# Nanobody design against ribonuclease VapC

The target is ribonuclease VapC from Planctomycetota.

Target sequence: MTRRYLLDSGPASDFLFKRKGVDQRVERIKRAGAKIGICIPVLGEILGGLEASASRVASLALARRYLGKLVCWPYDRAAAQEYGRIFAELKKRGRIIQQIDTQIAAIALTLGDCTVVSYDGGLAGVPGLTVENWS

Starting nanobody, numbered sequentially along the chain: QVQLVQSGGGLVQAGGSLRLSCAASVRIESIPIMGWYRQAPGKQRELVADILDDGETVYADSGKGRFTISRDNAKNTVYLQMNRLKPEDTAVYYCHAPDSRGWFSNAWGQGTQVTVSS

Backbone model:
Amino acid sequence: MTRRYLLDSGPASDFLFKRKGVDQRVERIKRAGAKIGICIPVLGEILGGLEASASRVASLALARRYLGKLVCWPYDRAAAQEYGRIFAELKKRGRIIQQIDTQIAAIALTLGDCTVVSYDGGLAGVPGLTVENWS
Amino acid sequence: QVQLVQSGGGLVQAGGSLRLSCAASVRIESIPIMGWYRQAPGKQRELVADILDDGETVYADSGKGRFTISRDNAKNTVYLQMNRLKPEDTAVYYCHAPDSRGWFSNAWGQGTQVTVSS
């Protein structure tokens, strides 16, 4: 059983807006003793969407209430070093992916024993990365 | 995908009241934010009120004190009670919820005309 789950922006949004049972699954994972959360780059994407949304004030209030239930992992020097290794490897294979996805992968690999939850198939190609799709 | 069906609206004299209704295609307990927006001719769509799943409300200044948003889970419906209506409240009113497809996506009702005569 993986000890850490790192939510990509899609699943994190579903957690926040109570979609696809993600909120219930988060609670089950926490009860099982695993850590589950987002990372700083994902937080930036979420907040950007909420600031731009029609329901800005209400959406930010929702975020304050529910994002505190998640771990938020940093993008630090170790993650940046891992980012460089991942970027170079993907470039060699002709499989460059979006910067934020590479940052998510780098954070997950830096943490170790970490499953990334994502609806995007592109992360599955990162060597050593475990990915689940909860859709 | 959440679908929102509106009812209510129409023509009313200044000082009168209207109640707008919005029924959702899913249980509204599963929709963390629902709200009402309006658009007058030649103007941009603007917030009227939002309500969160715990009952917390957000009101635009223009209707504050006159308008009340509420949720009725048994009827699967969100309401906007509009009292002491003014001609400047004349607009098409839209029910709104964040759509299930993402944080930039929105579900909108079909719109209902509210016309306030002086």

All structures and changes in binding described here are predictions, not measurements.

## CDR3 and its neighbouring loops

Step 1 changes G to D at position 102 in CDR3, where the glycine only grazes target R19. The predicted effect is negative. The aspartate also just brushes R19 and forms no salt bridge. Contacts do not explain the loss, though the loop may need glycine's flexibility.

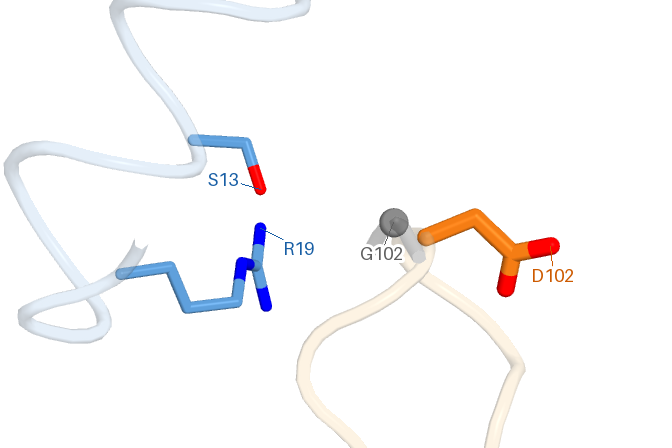
G to D at position 102 near target S13 and R19, with the old side chain gray, the new one orange and target residues blue. Here and below, any dashes link polar atoms that lie close in one sampled model; the text counts only contacts that most of the models share.

Step 2 makes two CDR3 edits, S to D at position 100 and W to R at position 103. S100 rests against target R19 and hydrogen-bonds to it through the backbone, while W103 touches target S13, I46 and G49. The predicted effect is positive, and the pair enters the parent sequence. D100 stays against R19 without the hydrogen bond, R103 lies along target S9 and S13, and binder F104 leaves target A52. Aspartate may complement R19's charge and arginine may suit the serines, but their contributions cannot be separated.

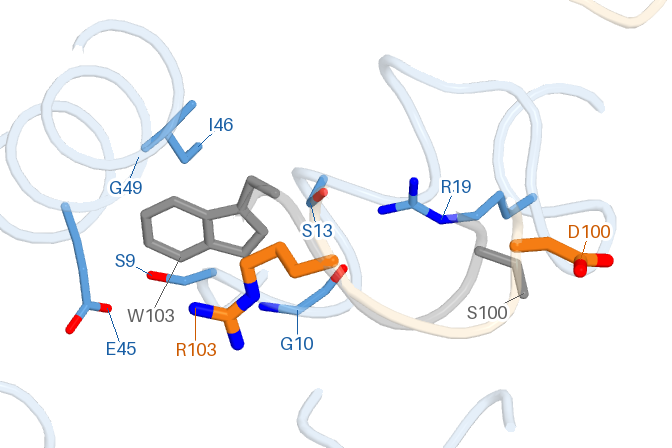
W to R at position 103 and S to D at position 100, with target S9, S13, R19, I46 and G49.

Step 3 changes D to Q at position 50 in CDR2, which sits against target A58. The predicted effect is strongly negative, so D50 stays. The model cannot place the variant reliably; a longer side chain may not fit so close to the target helix.

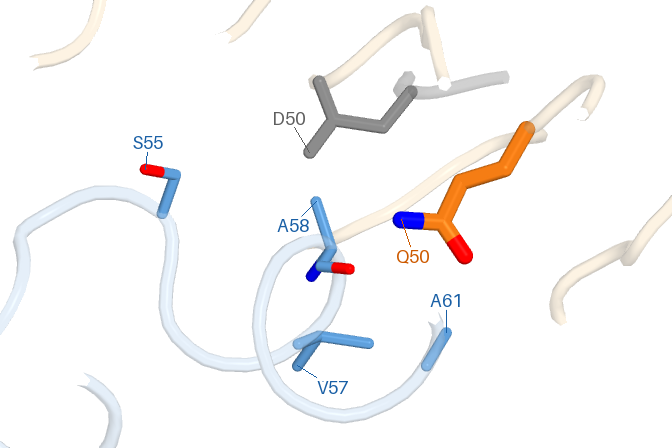
D to Q at position 50, with target S55, V57, A58 and A61.

Step 4 combines P to S at position 32 in CDR1 with F to W at position 104 in CDR3. P32 touches target F17 and L62, and F104 touches target G49 and L50. Together they have a positive predicted effect and are carried forward. S32 keeps proline's contacts and hydrogen-bonds to the backbone of target L16, while W104 extends to target F17 and I46. Binder D50 and D99 also gain hydrogen bonds, to target S55 and R19 respectively. Both the added polar bonds and fuller coverage of a hydrophobic patch could contribute.

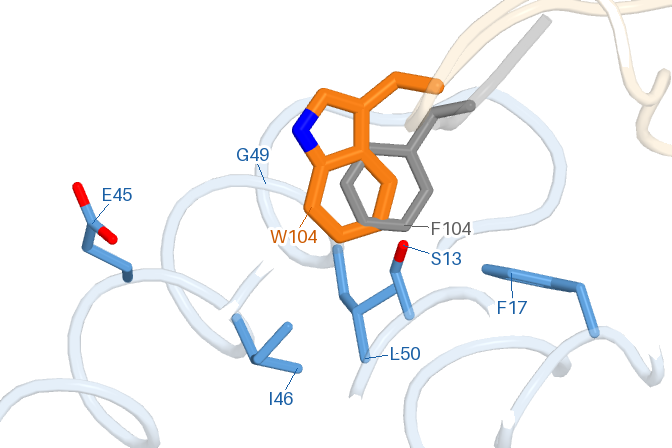
F to W at position 104, with target F17, I46, G49 and L50.

## The target's arginines and hydrophobic patch

Step 5 changes D to W at position 54 in CDR2 and D to Q at position 99 in CDR3. D54 forms a salt bridge with target R65, and the backbone of D99 hydrogen-bonds to target R19. The predicted effect is sharply negative, and both edits are dropped. No dependable binding arrangement emerges. Removing acids beside two target arginines is a plausible cause, as is tryptophan's bulk.

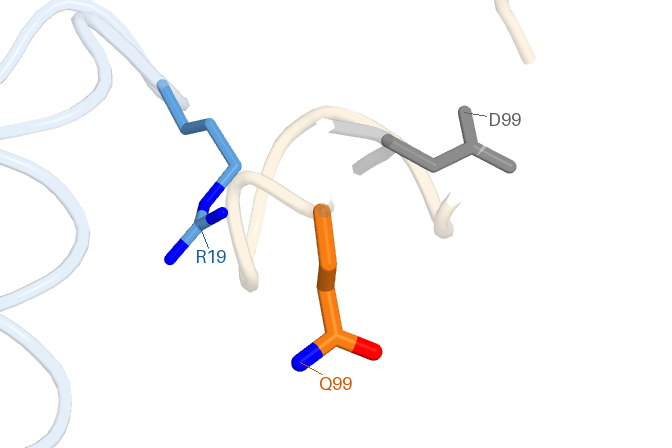
D to Q at position 99 near target R19, with the variant laid onto the parent's pose.

Step 6 restores two starting residues, with R to W at position 103 and W to F at position 104. R103 touches target S9 and S13 and bonds to R19 through its backbone; W104 covers target F17, I46, G49 and L50. This has a large negative predicted effect. W103 takes over the hydrophobic patch, leaving F104 against target A52, and binder D53 loses a salt bridge with target R65. The two rings may compete for one site, unsettling the other loops.

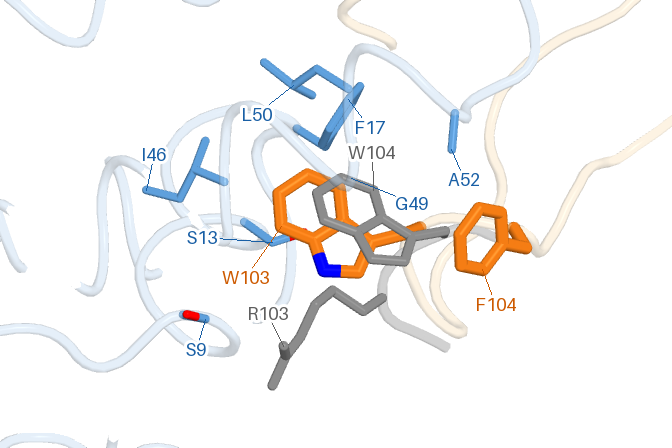
R to W at position 103 and W to F at position 104, with target S13, F17, I46, G49, L50 and A52.

Step 7 makes W to F at position 104 alone, replacing the ring that spans the same patch. The predicted effect is negative, so the parent sequence keeps W104. Phenylalanine touches the same target residues, and binder R103 even gains a salt bridge with target E45. The larger tryptophan probably fills the site better, which supports a role for it in step 4.

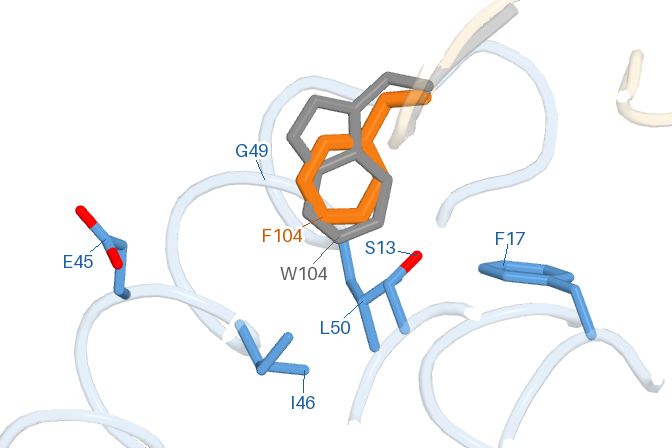
W to F at position 104, with target F17, E45, I46, G49 and L50.

## CDR2 and the polar rim

Step 8 changes L to D at position 52 in CDR2, where leucine lies against target A58, A61 and L62. The predicted effect is heavily negative and the edit is discarded. The variant's placement is uncertain, but burying a charge against this nonpolar helix face would likely be costly.

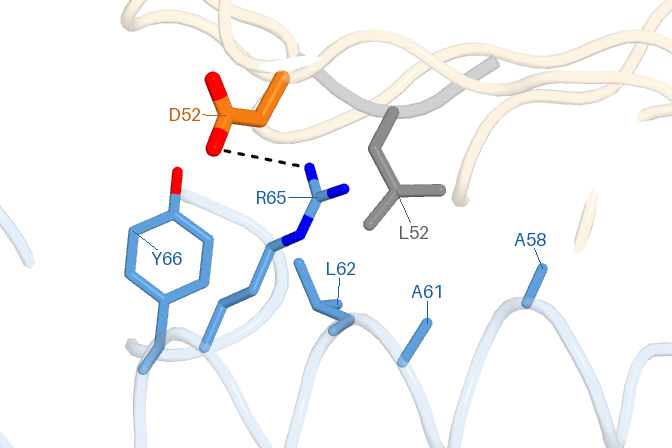
L to D at position 52, with target A58, A61, L62 and R65.

Step 9 changes D to Y at positions 50 and 53. D50 hydrogen-bonds to target S55 beside A58, while D53 forms salt bridges with target K18 and R65 and a hydrogen bond with Y66. The pair has a strongly negative predicted effect and is set aside. The model finds no convincing fit. Tyrosine cannot replace the salt bridges and may crowd position 50, as glutamine might in step 3.

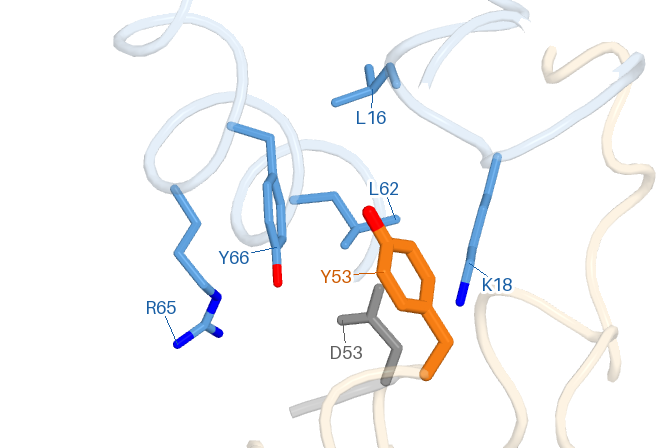
D to Y at position 53, with target K18, R65 and Y66.

Step 10 pairs S to D at position 30 in CDR1 with R to D at position 103. S30 skims target F17 and K18; R103 lies along target S9 and S13, its backbone bonded to R19. The predicted effect is negative by a wide margin, and neither edit is kept. D30 remains peripheral, and D103 hydrogen-bonds to S13 while retaining the R19 bond, but binder S32 loses its bond to target L16. That loss, or repulsion between D103 and target E45, may be responsible.

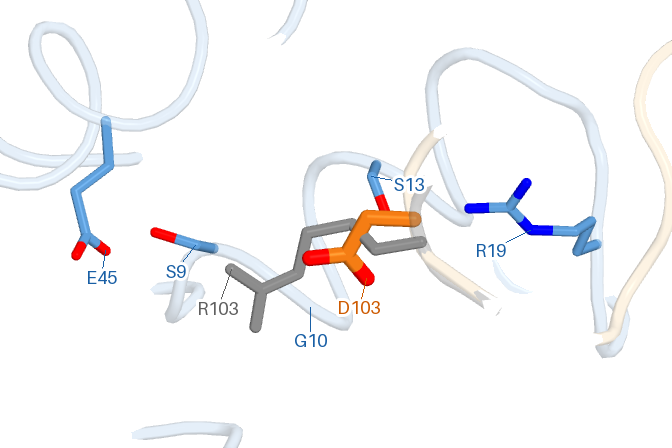
R to D at position 103, with target S9, S13, R19 and E45.

## The base of CDR3 and CDR1

Step 11 changes N to F at position 106 in CDR3, where asparagine makes only glancing contact with target A54. The predicted effect is positive, and F106 joins the parent sequence. The ring settles against target F17, A54 and S55, and binder W104 extends to target S13 and L16. Filling this underused space apparently outweighs losing binder Y37's hydrogen bond to target S55 and binder L52's contact with target A61.

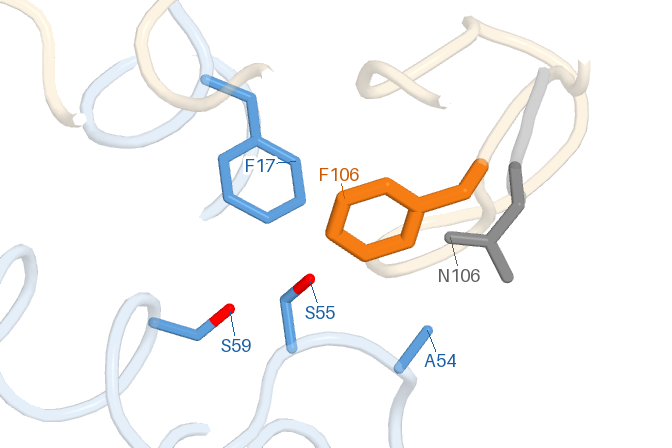
N to F at position 106, with target F17, A54, S55 and S59.

Step 12 edits CDR1 with S to G at position 32 and I to P at position 33. S32 bonds to the backbone of target L16 and touches F17 and L62; I33 meets target A58, S59 and L62. A strongly negative predicted effect leaves the parent sequence unchanged. The complex cannot be modelled with confidence. Glycine removes a side chain and proline restricts the backbone, so either could disrupt the loop.

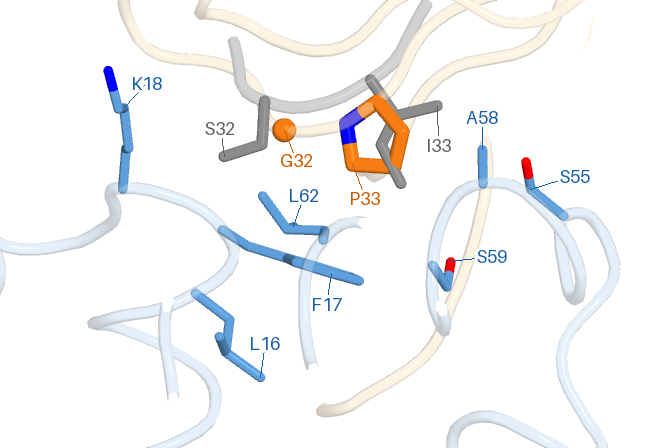
I to P at position 33 and S to G at position 32, with target L16, F17, A58, S59 and L62.

Step 13 changes F to L at position 106, replacing the ring against target F17, A54 and S55. The predicted effect is large and negative, so F106 stays. Leucine reaches only S55, and binder I33 and L52 lose contacts along the target helix. Hydrophobicity alone seems insufficient; the ring's reach toward F17 probably matters.

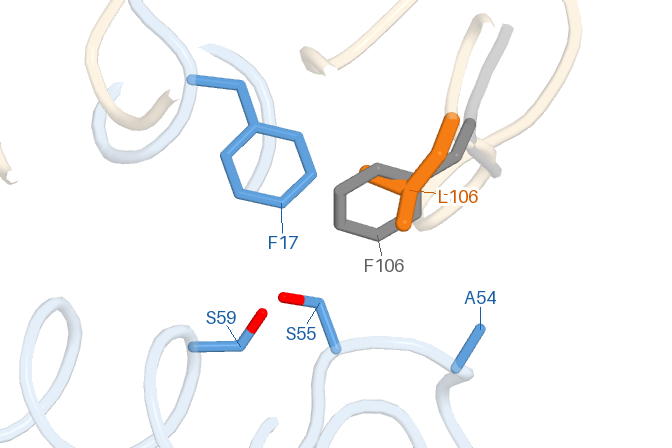
F to L at position 106, with target F17, A54 and S55.

## Around target S13, K18 and S55

Step 14 changes R to L at position 103, where arginine touches target S9, G10 and S13 and bonds to R19 through its backbone. The predicted effect is about neutral, and R103 is retained. Leucine loses G10 but keeps the other contacts and adds a backbone hydrogen bond to S13. A positive charge therefore appears unnecessary here.

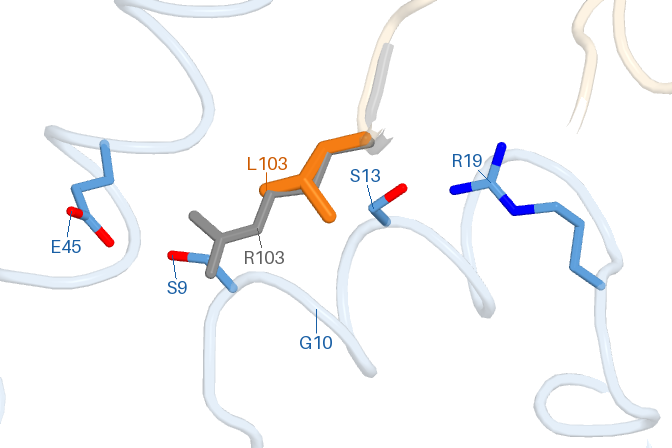
R to L at position 103, with target S9, G10, S13 and R19.

Step 15 combines D to L at position 53 with H to Y at position 96 in CDR3. D53 engages target K18, R65 and Y66, and H96 hydrogen-bonds to target S55. The predicted effect is strongly negative, and both edits are dropped. No trustworthy pose results. Losing D53's salt bridges would fit step 9, though the larger residue at 96 could also interfere.

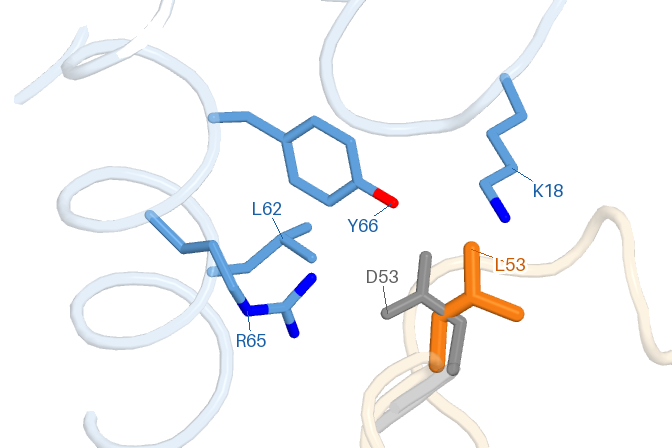
D to L at position 53 near target K18, R65 and Y66, with the variant laid onto the parent's pose.

## The assembled interface

The best design comes from step 11 and carries S32, D100, R103, W104 and F106. Its interface is confidently modelled, and its predicted binding is far better than the starting nanobody's.

Final sequence: QVQLVQSGGGLVQAGGSLRLSCAASVRIESISIMGWYRQAPGKQRELVADILDDGETVYADSGKGRFTISRDNAKNTVYLQMNRLKPEDTAVYYCHAPDDRGRWSFAWGQGTQVTVSS

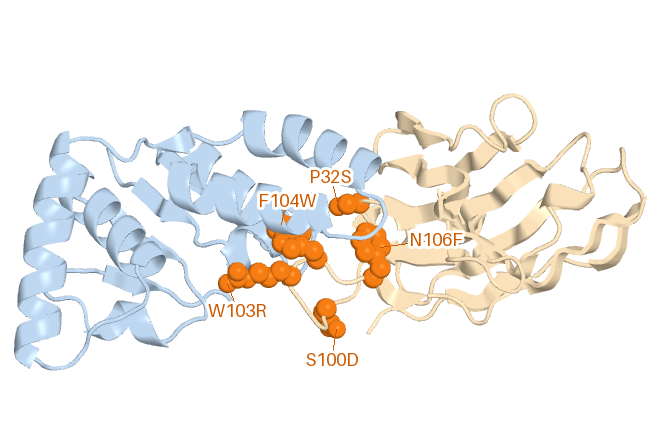
The final complex, with the target pale blue, the binder pale orange and side chains that differ from the start as orange spheres.

## What the target wants from a binder

The predictions favor large aromatic side chains around target F17: tryptophan at binder position 104, reaching target I46, G49 and L50, and phenylalanine at 106, reaching target A54 and S55. Smaller replacements fare worse at both. Against the helix bearing target A58 and L62, they favor nonpolar L52 and a compact D50. Binder S32 and I33, and the acids D53 and D54 facing target K18 and R65, also look worth keeping, though their evidence comes from paired edits.

Near target R19, the predictions favor glycine over aspartate at binder position 102, while 103 accepts arginine or leucine. They argue against a charge at 52 or a longer side chain at 50 and, less certainly, against tryptophan or aspartate at 103, proline at 33 and removing the CDR2 acids.